# Mutating a nanobody against a MaoC family dehydratase

The target is a MaoC family dehydratase from a Chloroflexota bacterium, or possibly one domain of that protein.

Target sequence: MAYQYDELQEGAELPNEHRTPTTEKVVGFCDATGNAGPQFLDPEFAQEKMGLPGPIVPGNMKQGFLDQYLRRHFGRNQITRLQLNHRRPDVHNAEMTIGGEVTRTYEAEGRRMVDLEIHIDNPQGDRSVRGAATIAFD

Starting nanobody (VHH): QLQLVESGGGLVQAGGSMRLSCAASGFSYIFSMGWHRQAPGKQRELVAKIVYTVPFYDDSVKGRFTISRDNTKNTVYLQMNSLKVEDTAVYYCAARVFIDDETLEYWGQGTQVTVSS

Modelled complex:
Amino acid sequence: MAYQYDELQEGAELPNEHRTPTTEKVVGFCDATGNAGPQFLDPEFAQEKMGLPGPIVPGNMKQGFLDQYLRRHFGRNQITRLQLNHRRPDVHNAEMTIGGEVTRTYEAEGRRMVDLEIHIDNPQGDRSVRGAATIAFD
Amino acid sequence: QLQLVESGGGLVQAGGSMRLSCAASGFSYIFSMGWHRQAPGKQRELVAKIVYTVPFYDDSVKGRFTISRDNTKNTVYLQMNSLKVEDTAVYYCAARVFIDDETLEYWGQGTQVTVSS
Repeated sequence: MAYQYDELQEGAELPNEHRTPTTEKVVGFCDATGNAGPQFLDPEFAQEKMGLPGPIVPGNMKQGFLDQYLRRHFGRNQITRLQLNHRRPDVHNAEMTIGGEVTRTYEAEGRRMVDLEIHIDNPQGDRSVRGAATIAFD
Repeated sequence: QLQLVESGGGLVQAGGSMRLSCAASGFSYIFSMGWHRQAPGKQRELVAKIVYTVPFYDDSVKGRFTISRDNTKNTVYLQMNSLKVEDTAVYYCAARVFIDDETLEYWGQGTQVTVSS
């Protein structure tokens, strides 16, 4: 069930969710979107050109995970801001932990507003994506 | 010059097997290769494709056809087993490339596969 505005308090943590971007899922994303650069699909390129153990998850796929996370918790309420900082690459098949925290509740322009910190952590505990979002309630 | 050249088509009896090949030349990076077919009076339809190492199959050929790719030669193969008369069609090789943030698609000339009862 999506949150109602009056359930949200500054400092409240949203539930963690776990996603594993399997190679099959990344391939499907690249196929569907056409965002298919060799850093996402080619192990030799990832290892030799980027010094990584394998190909990486596209940034816009990770943005999609965070958008879905917000939609699950806030339903049809409008996301008026979504800003992401991609701090580290994420490799295929590594479980991600997606989470967030309410940083501010306020009113603006006649609407009730919530600011959030959101993030994706890799299995080593590194924050590979950090973001900020704003939800407008009716 | 970017080219896709199909080979391996022909006439085969129902229940038989056939292997198609498609060689790509002039491409620096192909992320997807595959096969489509067109029977007389019908629209061209996907048969199978391989994106990186992951194959995708139309339901009508699943379990009977196998797609594979030799990346060192930019060559894709379609092994067709348990062929049916309904598999009769012109088979076209297709390649999808990623250049300058765009996906482009290239097609071969086609090779006829005829399955006789």

The site on the target combines helical residues, including T23, E24, V27, D31, P38, L41 and P43, with a loop running from G34 to G37. The nanobody starts with CDR2 against the surface around target V27 and D31, while CDR1 and CDR3 meet the loop. Numbering is sequential along each chain, with no antibody scheme.

Every structure and binding effect described here is predicted by computation, not measured. Each round mutates the baseline, the best design so far, and is compared with it.

## Round 1: V51I, F98G, T103V

Together, V51I, F98G and T103V are predicted to impair binding. In the baseline, binder V51 rests against target V27 and D31, binder F98 covers the target loop from G34 to G37, and binder T103 hydrogen-bonds to that loop's backbone at G34.

The variant cannot be placed reliably on the target. Glycine removes the ring and valine removes the threonine hydroxyl, so a looser hold on the loop is plausible, but no single mutation can be blamed.

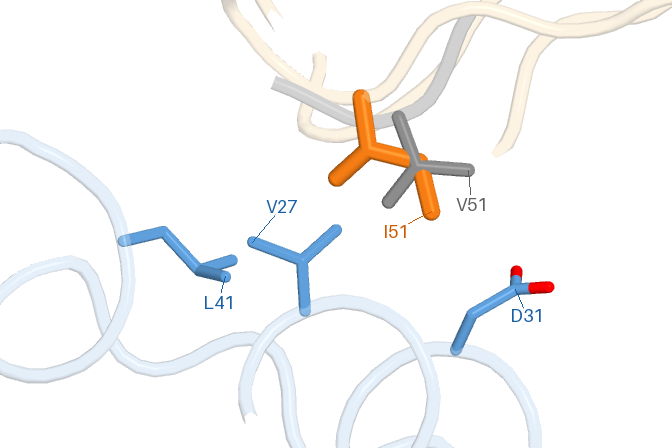
V51I beside target V27, D31 and L41, with the old side chain gray, the new one orange and the target's residues blue. In every panel, a dashed line is a polar contact in that particular model; the text goes by what most predictions agree on, which may be fewer bonds.

## Round 2: Y29F

Predicted affinity decreases with Y29F in CDR1. Binder Y29 hydrogen-bonds to the backbone of target A36 and lies against G37 and P38. The variant's pose is uncertain, but phenylalanine differs only by the missing hydroxyl, which suggests that this group helps anchor the ring to the loop.

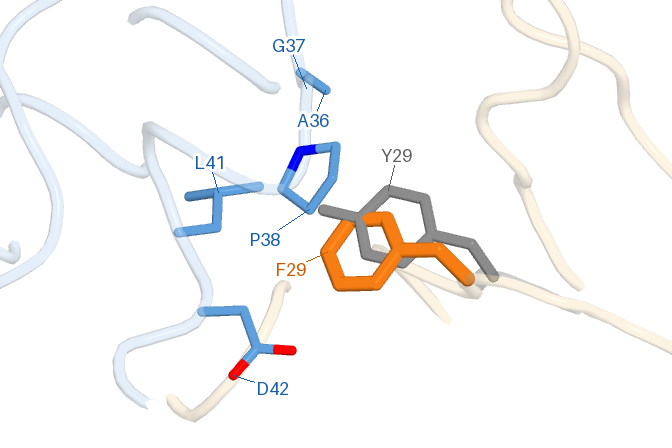
Y29F with target A36, G37, P38, L41 and D42.

## Round 3: Y52R

Y52R in CDR2 is predicted to be very harmful. Binder Y52 sits on a largely nonpolar patch formed by target T23, V27, L41 and P43. With arginine, no dependable pose emerges. A flexible, charged side chain is probably a poor substitute for a broad ring on this surface.

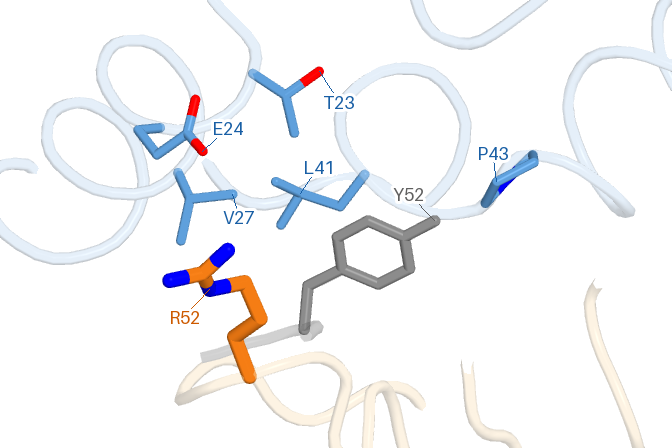
Y52R among target T23, E24, V27, L41 and P43.

## Round 4: K49Y, I99V

The pair K49Y and I99V is predicted to improve binding, and both mutations enter the baseline. Binder K49 forms a salt bridge with target D31, whereas Y49 hydrogen-bonds to the same aspartate and also packs against it. Nearby, binder Y52 gains contact with target P55, and binder V51 loses contact with target D31.

Binder position 99, in CDR3, has no steady target contact before or after. Tyrosine's mix of polar bonding and packing is therefore the likelier explanation, although neither mutation is tested alone.

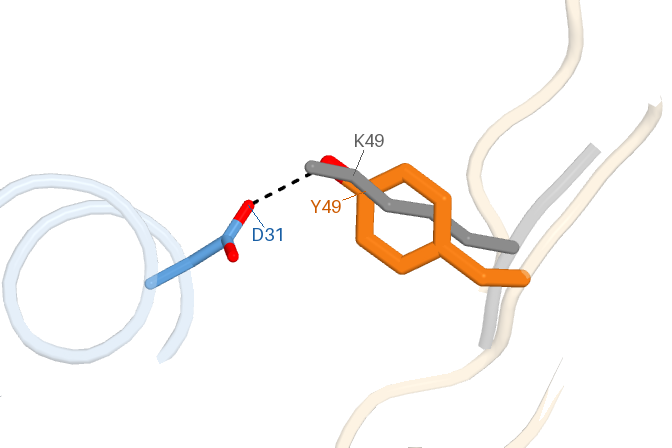
K49Y next to target D31.

## Round 5: V51I, Y52K, F98W

With V51I, Y52K and F98W, the nanobody is expected to be a much weaker binder. The mutations affect three binder contacts: V51 with target V27 and L41, Y52 with the nonpolar patch, and F98 with the loop. The new contacts cannot be assigned with confidence. Lysine puts a charge where arginine fares badly in round 3, making Y52K a reasonable suspect.

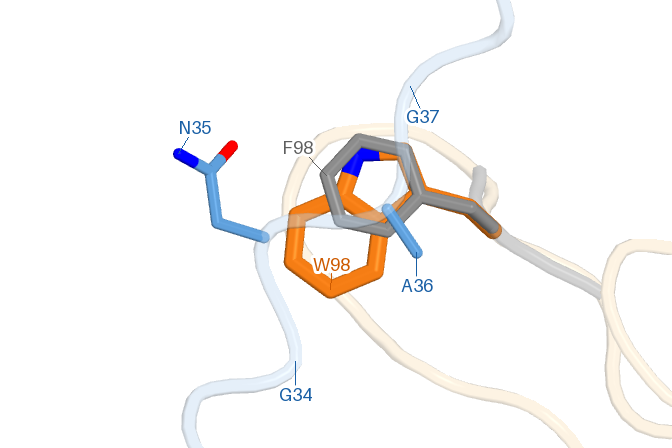
F98W with target G34 to G37, the variant laid onto the earlier design's pose.

## Round 6: Y52I, F98H

Predicted affinity decreases sharply with Y52I and F98H, and the binding geometry is unresolved. Isoleucine may be too short to span target T23, V27, L41, P43 and P55 as binder Y52 does. Histidine offers the target loop a smaller, more polar ring than binder F98. Either mutation, or both, could be responsible.

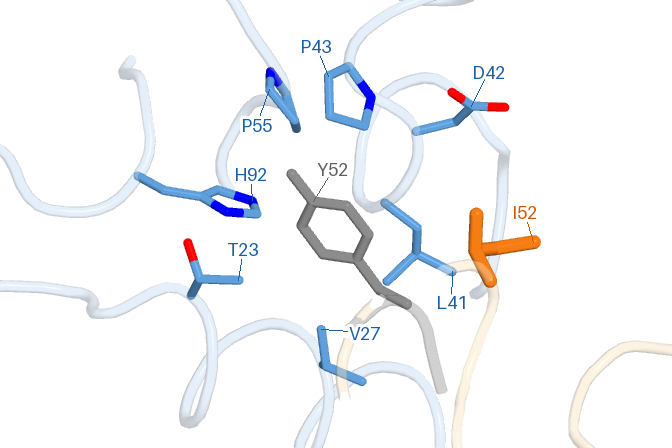
Y52I among target T23, V27, L41, D42, P43, P55 and H92.

## Round 7: F98W

On its own, F98W is predicted to be harmful. Binder F98 touches target G34, N35, A36 and G37, while W98 keeps only A36 and G37. Binder Y52 also loses target P55. In this baseline, the larger ring seems to settle less well along the loop.

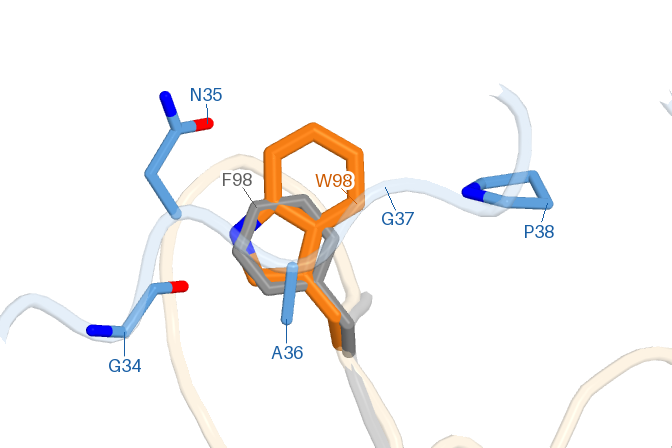
F98W alongside target G34 to P38.

## Round 8: E105Y

E105Y in CDR3 is predicted to impair binding severely. Binder E105 makes no lasting contact with the target, and the variant has no trustworthy placement, so the contacts do not explain the result. An indirect effect on the shape of CDR3 is possible.

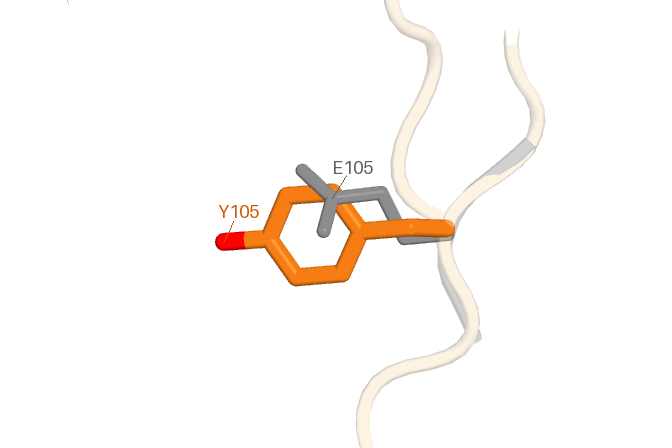
E105Y, with the variant laid onto the earlier design's pose and no target residue close enough to draw.

## Round 9: F56Y, R96L, F98G

Combining F56Y, R96L and F98G gives a large decrease in predicted affinity. In the baseline, binder F56 leans on target V27, binder R96 forms a salt bridge with target D31, and binder F98 covers the loop.

The variant's contacts are uncertain, but leucine cannot form a salt bridge and glycine has no side chain to pack. Those losses could explain the result, though they cannot be separated from the effect of the added hydroxyl at position 56.

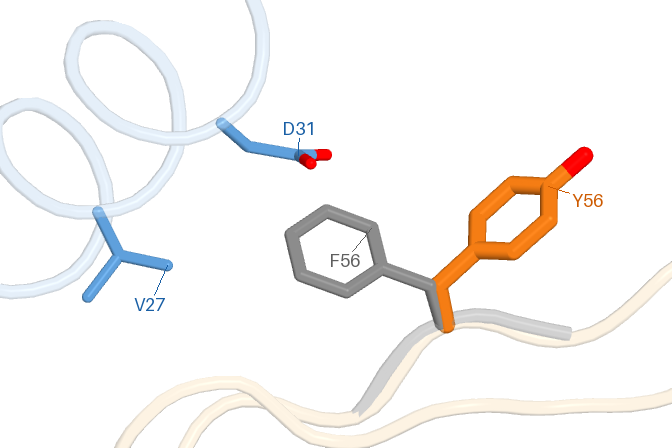
F56Y near target V27 and D31, the variant superimposed on the earlier design's pose.

## Round 10: Y52R

Y52R, now on the baseline carrying Y49 and V99, is again predicted to be very harmful. The tyrosine it replaces reaches target P55 as well as T23, V27, L41 and P43, and the variant once more lacks a convincing pose. The repeat strengthens the inference that this patch suits an aromatic ring better than a positive charge.

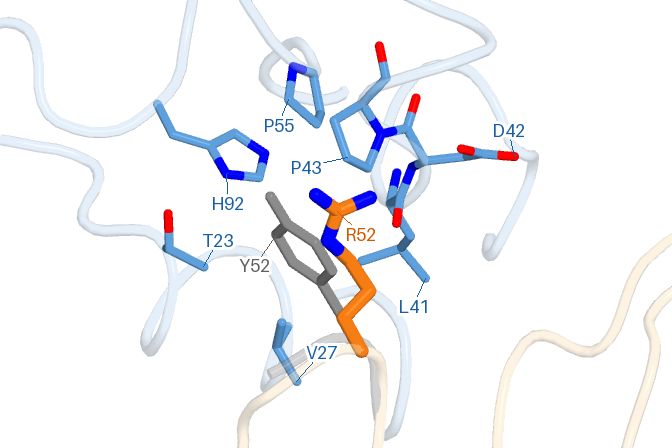
Y52R with target T23, V27, L41, P43, P55 and neighbors, the variant laid onto the earlier design's pose.

## Round 11: V51L

The V51L variant is expected to be a far weaker binder. Binder V51 fits against target V27 and L41, and where leucine would sit is unclear. Both side chains are hydrophobic, so shape may be the issue: leucine branches one carbon farther from the backbone and puts its bulk in a different place.

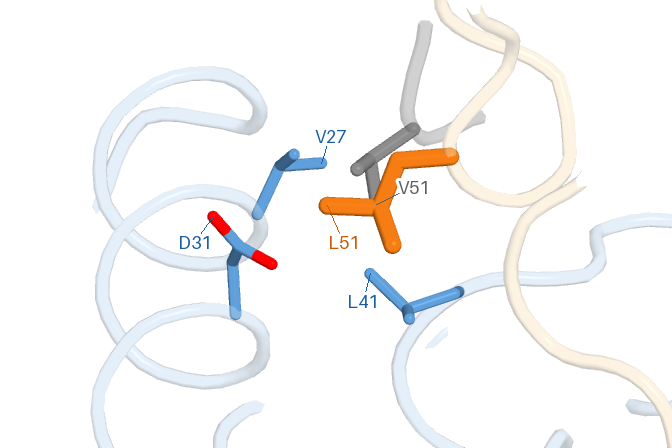
V51L beside target V27, D31 and L41.

## Round 12: T53I, F98W, D101G

Predicted affinity increases greatly with T53I, F98W and D101G, and all three are carried forward. Binder T53 only grazes target T23, whereas I53 packs against it. In place of F98's packing from target G34 to G37, binder W98 hydrogen-bonds to the G34 backbone and lies on A36, G37 and P38. Binder position 101 makes no steady contact as either residue.

Since F98W alone is unfavorable in round 7, context appears to matter. Glycine may let CDR3 adjust so that the indole NH reaches the target backbone, and isoleucine may add useful nonpolar contact. The round does not separate these contributions.

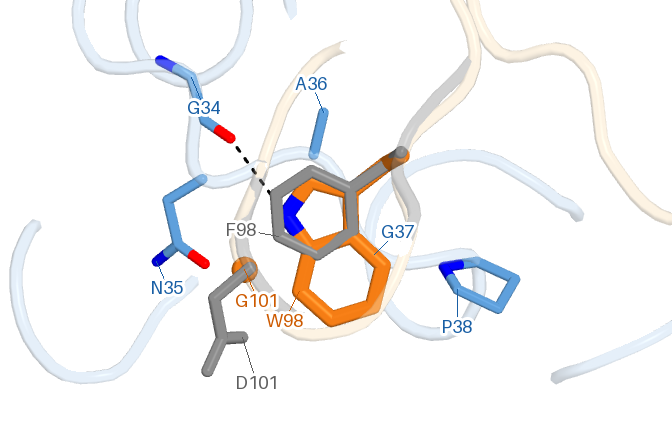
F98W and D101G with target G34 to P38.

## Round 13: Y49I, F56Y

Y49I with F56Y is predicted to impair binding heavily. Binder Y49 both packs and hydrogen-bonds with target D31, and binder F56 contacts target V27. No reliable arrangement is found for the variant. Isoleucine cannot keep the side-chain hydrogen bond, a plausible cost, but F56Y also appears in the unfavorable round 9 and may contribute.

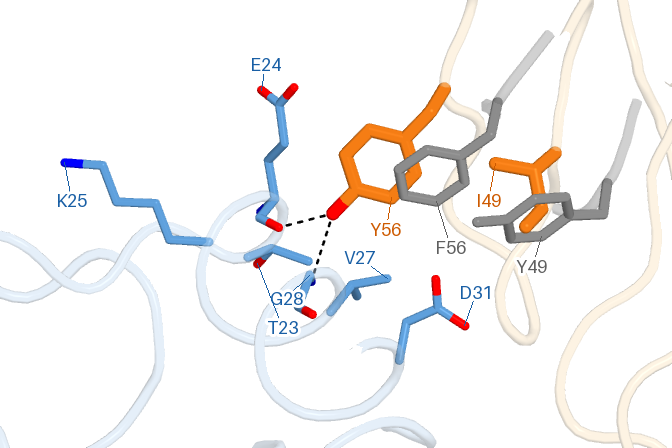
F56Y and Y49I near target residues including E24, V27, G28 and D31.

## Round 14: F56R

F56R is expected to make a weaker binder. The ring of binder F56 rests on target V27, while R56 only brushes E24, V27 and G28. Although target E24 is acidic, no salt bridge appears, so the mutation seems to give up nonpolar packing for little return.

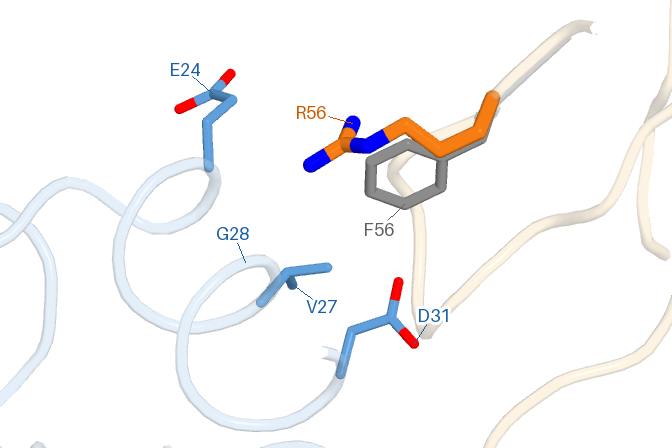
F56R with target E24, V27, G28 and D31.

## Round 15: V54Y

Predicted affinity decreases steeply with V54Y. Binder Y54 keeps valine's contacts with target E24 and V27 and adds T23. Other gains accompany it: binder V51 touches target D31, binder R96 hydrogen-bonds to the D31 backbone, and binder W98 reaches target N35.

However, binder Y52 loses target T23 and V27, and binder F31 loses target L41. The bulky ring may displace Y52 from its patch, at a cost the new contacts do not repay.

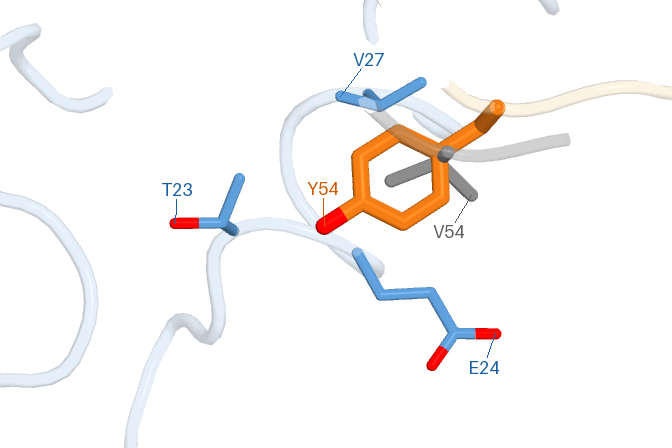
V54Y against target T23, E24 and V27.

## Round 16: W98G

W98G is predicted to be highly harmful. The hydrogen bond to target G34 and the packing on A36, G37 and P38 disappear, leaving binder G98 without steady target contact. Binder Y29 also loses target G37, suggesting that the tryptophan both grips the loop and helps keep CDR1 seated there.

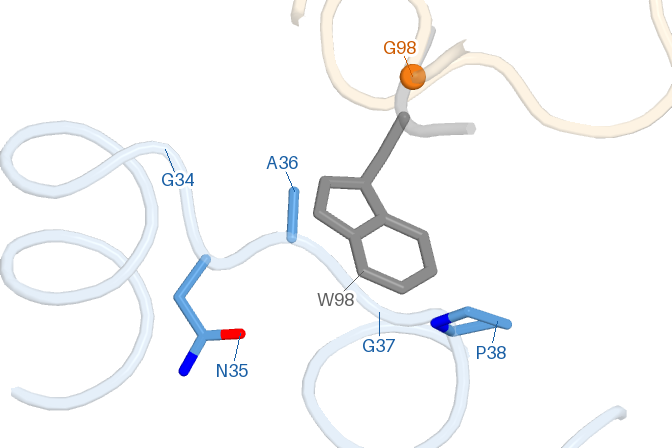
W98G alongside target G34 to P38.

## Round 17: V51I

V51I alone is predicted to be helpful and joins the baseline. Binder I51 retains valine's contacts with target V27 and L41 and extends to D31, although binder Y52 loses target L41.

Isoleucine adds a carbon while keeping valine's branch next to the backbone, which may explain why it fits where leucine does not. The losses in rounds 1 and 5 probably come from the accompanying mutations, though those baselines differ.

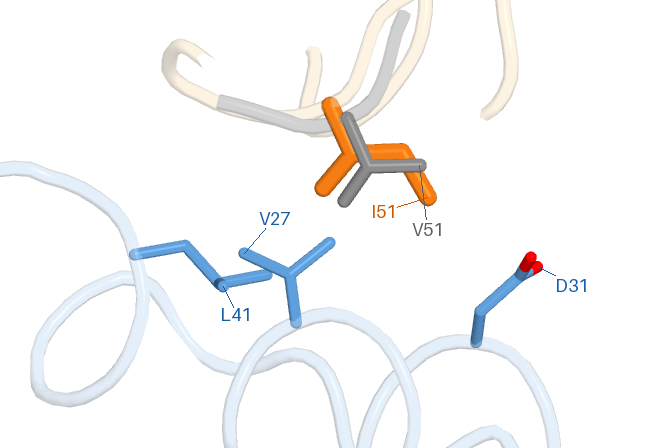
V51I with target V27, D31 and L41.

## Round 18: W98L

W98L is predicted to impair binding, so the baseline keeps its tryptophan. Binder L98 touches only target A36, giving up G37, P38 and the hydrogen bond to G34. The penalty is smaller than for glycine in round 16, consistent with leucine preserving some of the packing.

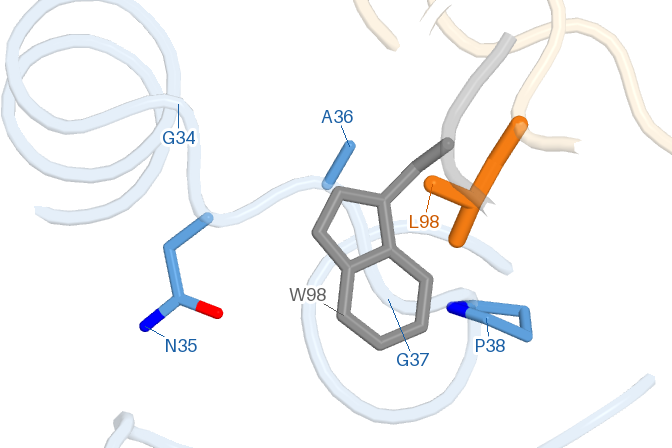
W98L beside target G34 to P38.

## The best design and what the target favors

The best design is the baseline from round 17, carrying K49Y, V51I, T53I, F98W, I99V and D101G. It is expected to be a much stronger binder than the starting nanobody, and its interface is modelled with confidence.

Final sequence: QLQLVESGGGLVQAGGSMRLSCAASGFSYIFSMGWHRQAPGKQRELVAYIIYIVPFYDDSVKGRFTISRDNTKNTVYLQMNSLKVEDTAVYYCAARVWVDGETLEYWGQGTQVTVSS

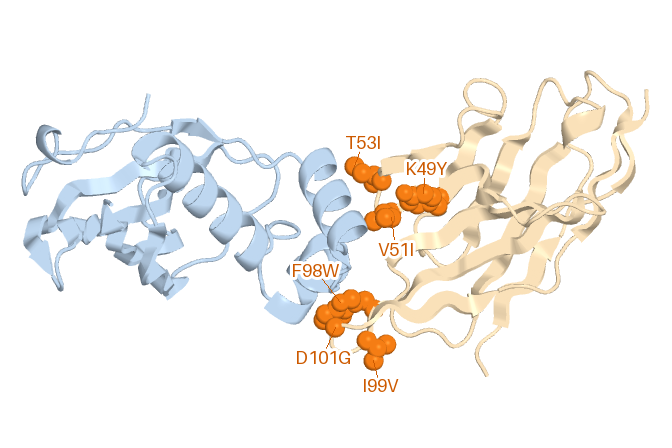
The whole final complex, with the target pale blue, the binder pale orange and side chains that differ from the start as orange spheres.

On the helical surface around target T23, V27 and L41, the predictions favor closely fitted, mostly nonpolar CDR2 side chains: aromatic Y52 and F56, beta-branched I51 and compact V54. Binder I53 adds packing, though it is tested only in combination. In the final model, binder Y52 spans target T23, V27, P43, P55 and H92.

At target D31, the favored design supplies polar partners, a hydrogen bond from binder Y49 and a salt bridge from binder R96. Binder K73, in the framework, also pairs with target D42, and binder F31 packs against target A36 and L41, but neither position is tested.

Along target G34 to P38, the predictions favor rings that both pack and hydrogen-bond to the backbone. These are binder Y29 and W98, with tryptophan favored only in the company of I53 and G101.

The binder changes they argue against are positive charge at 52 or 56, leucine at 51, a bulky ring at 54, loss of the hydroxyl at 29 and loss of the ring at 98. They also favor keeping E105 over tyrosine, even though it has no steady contact with the target.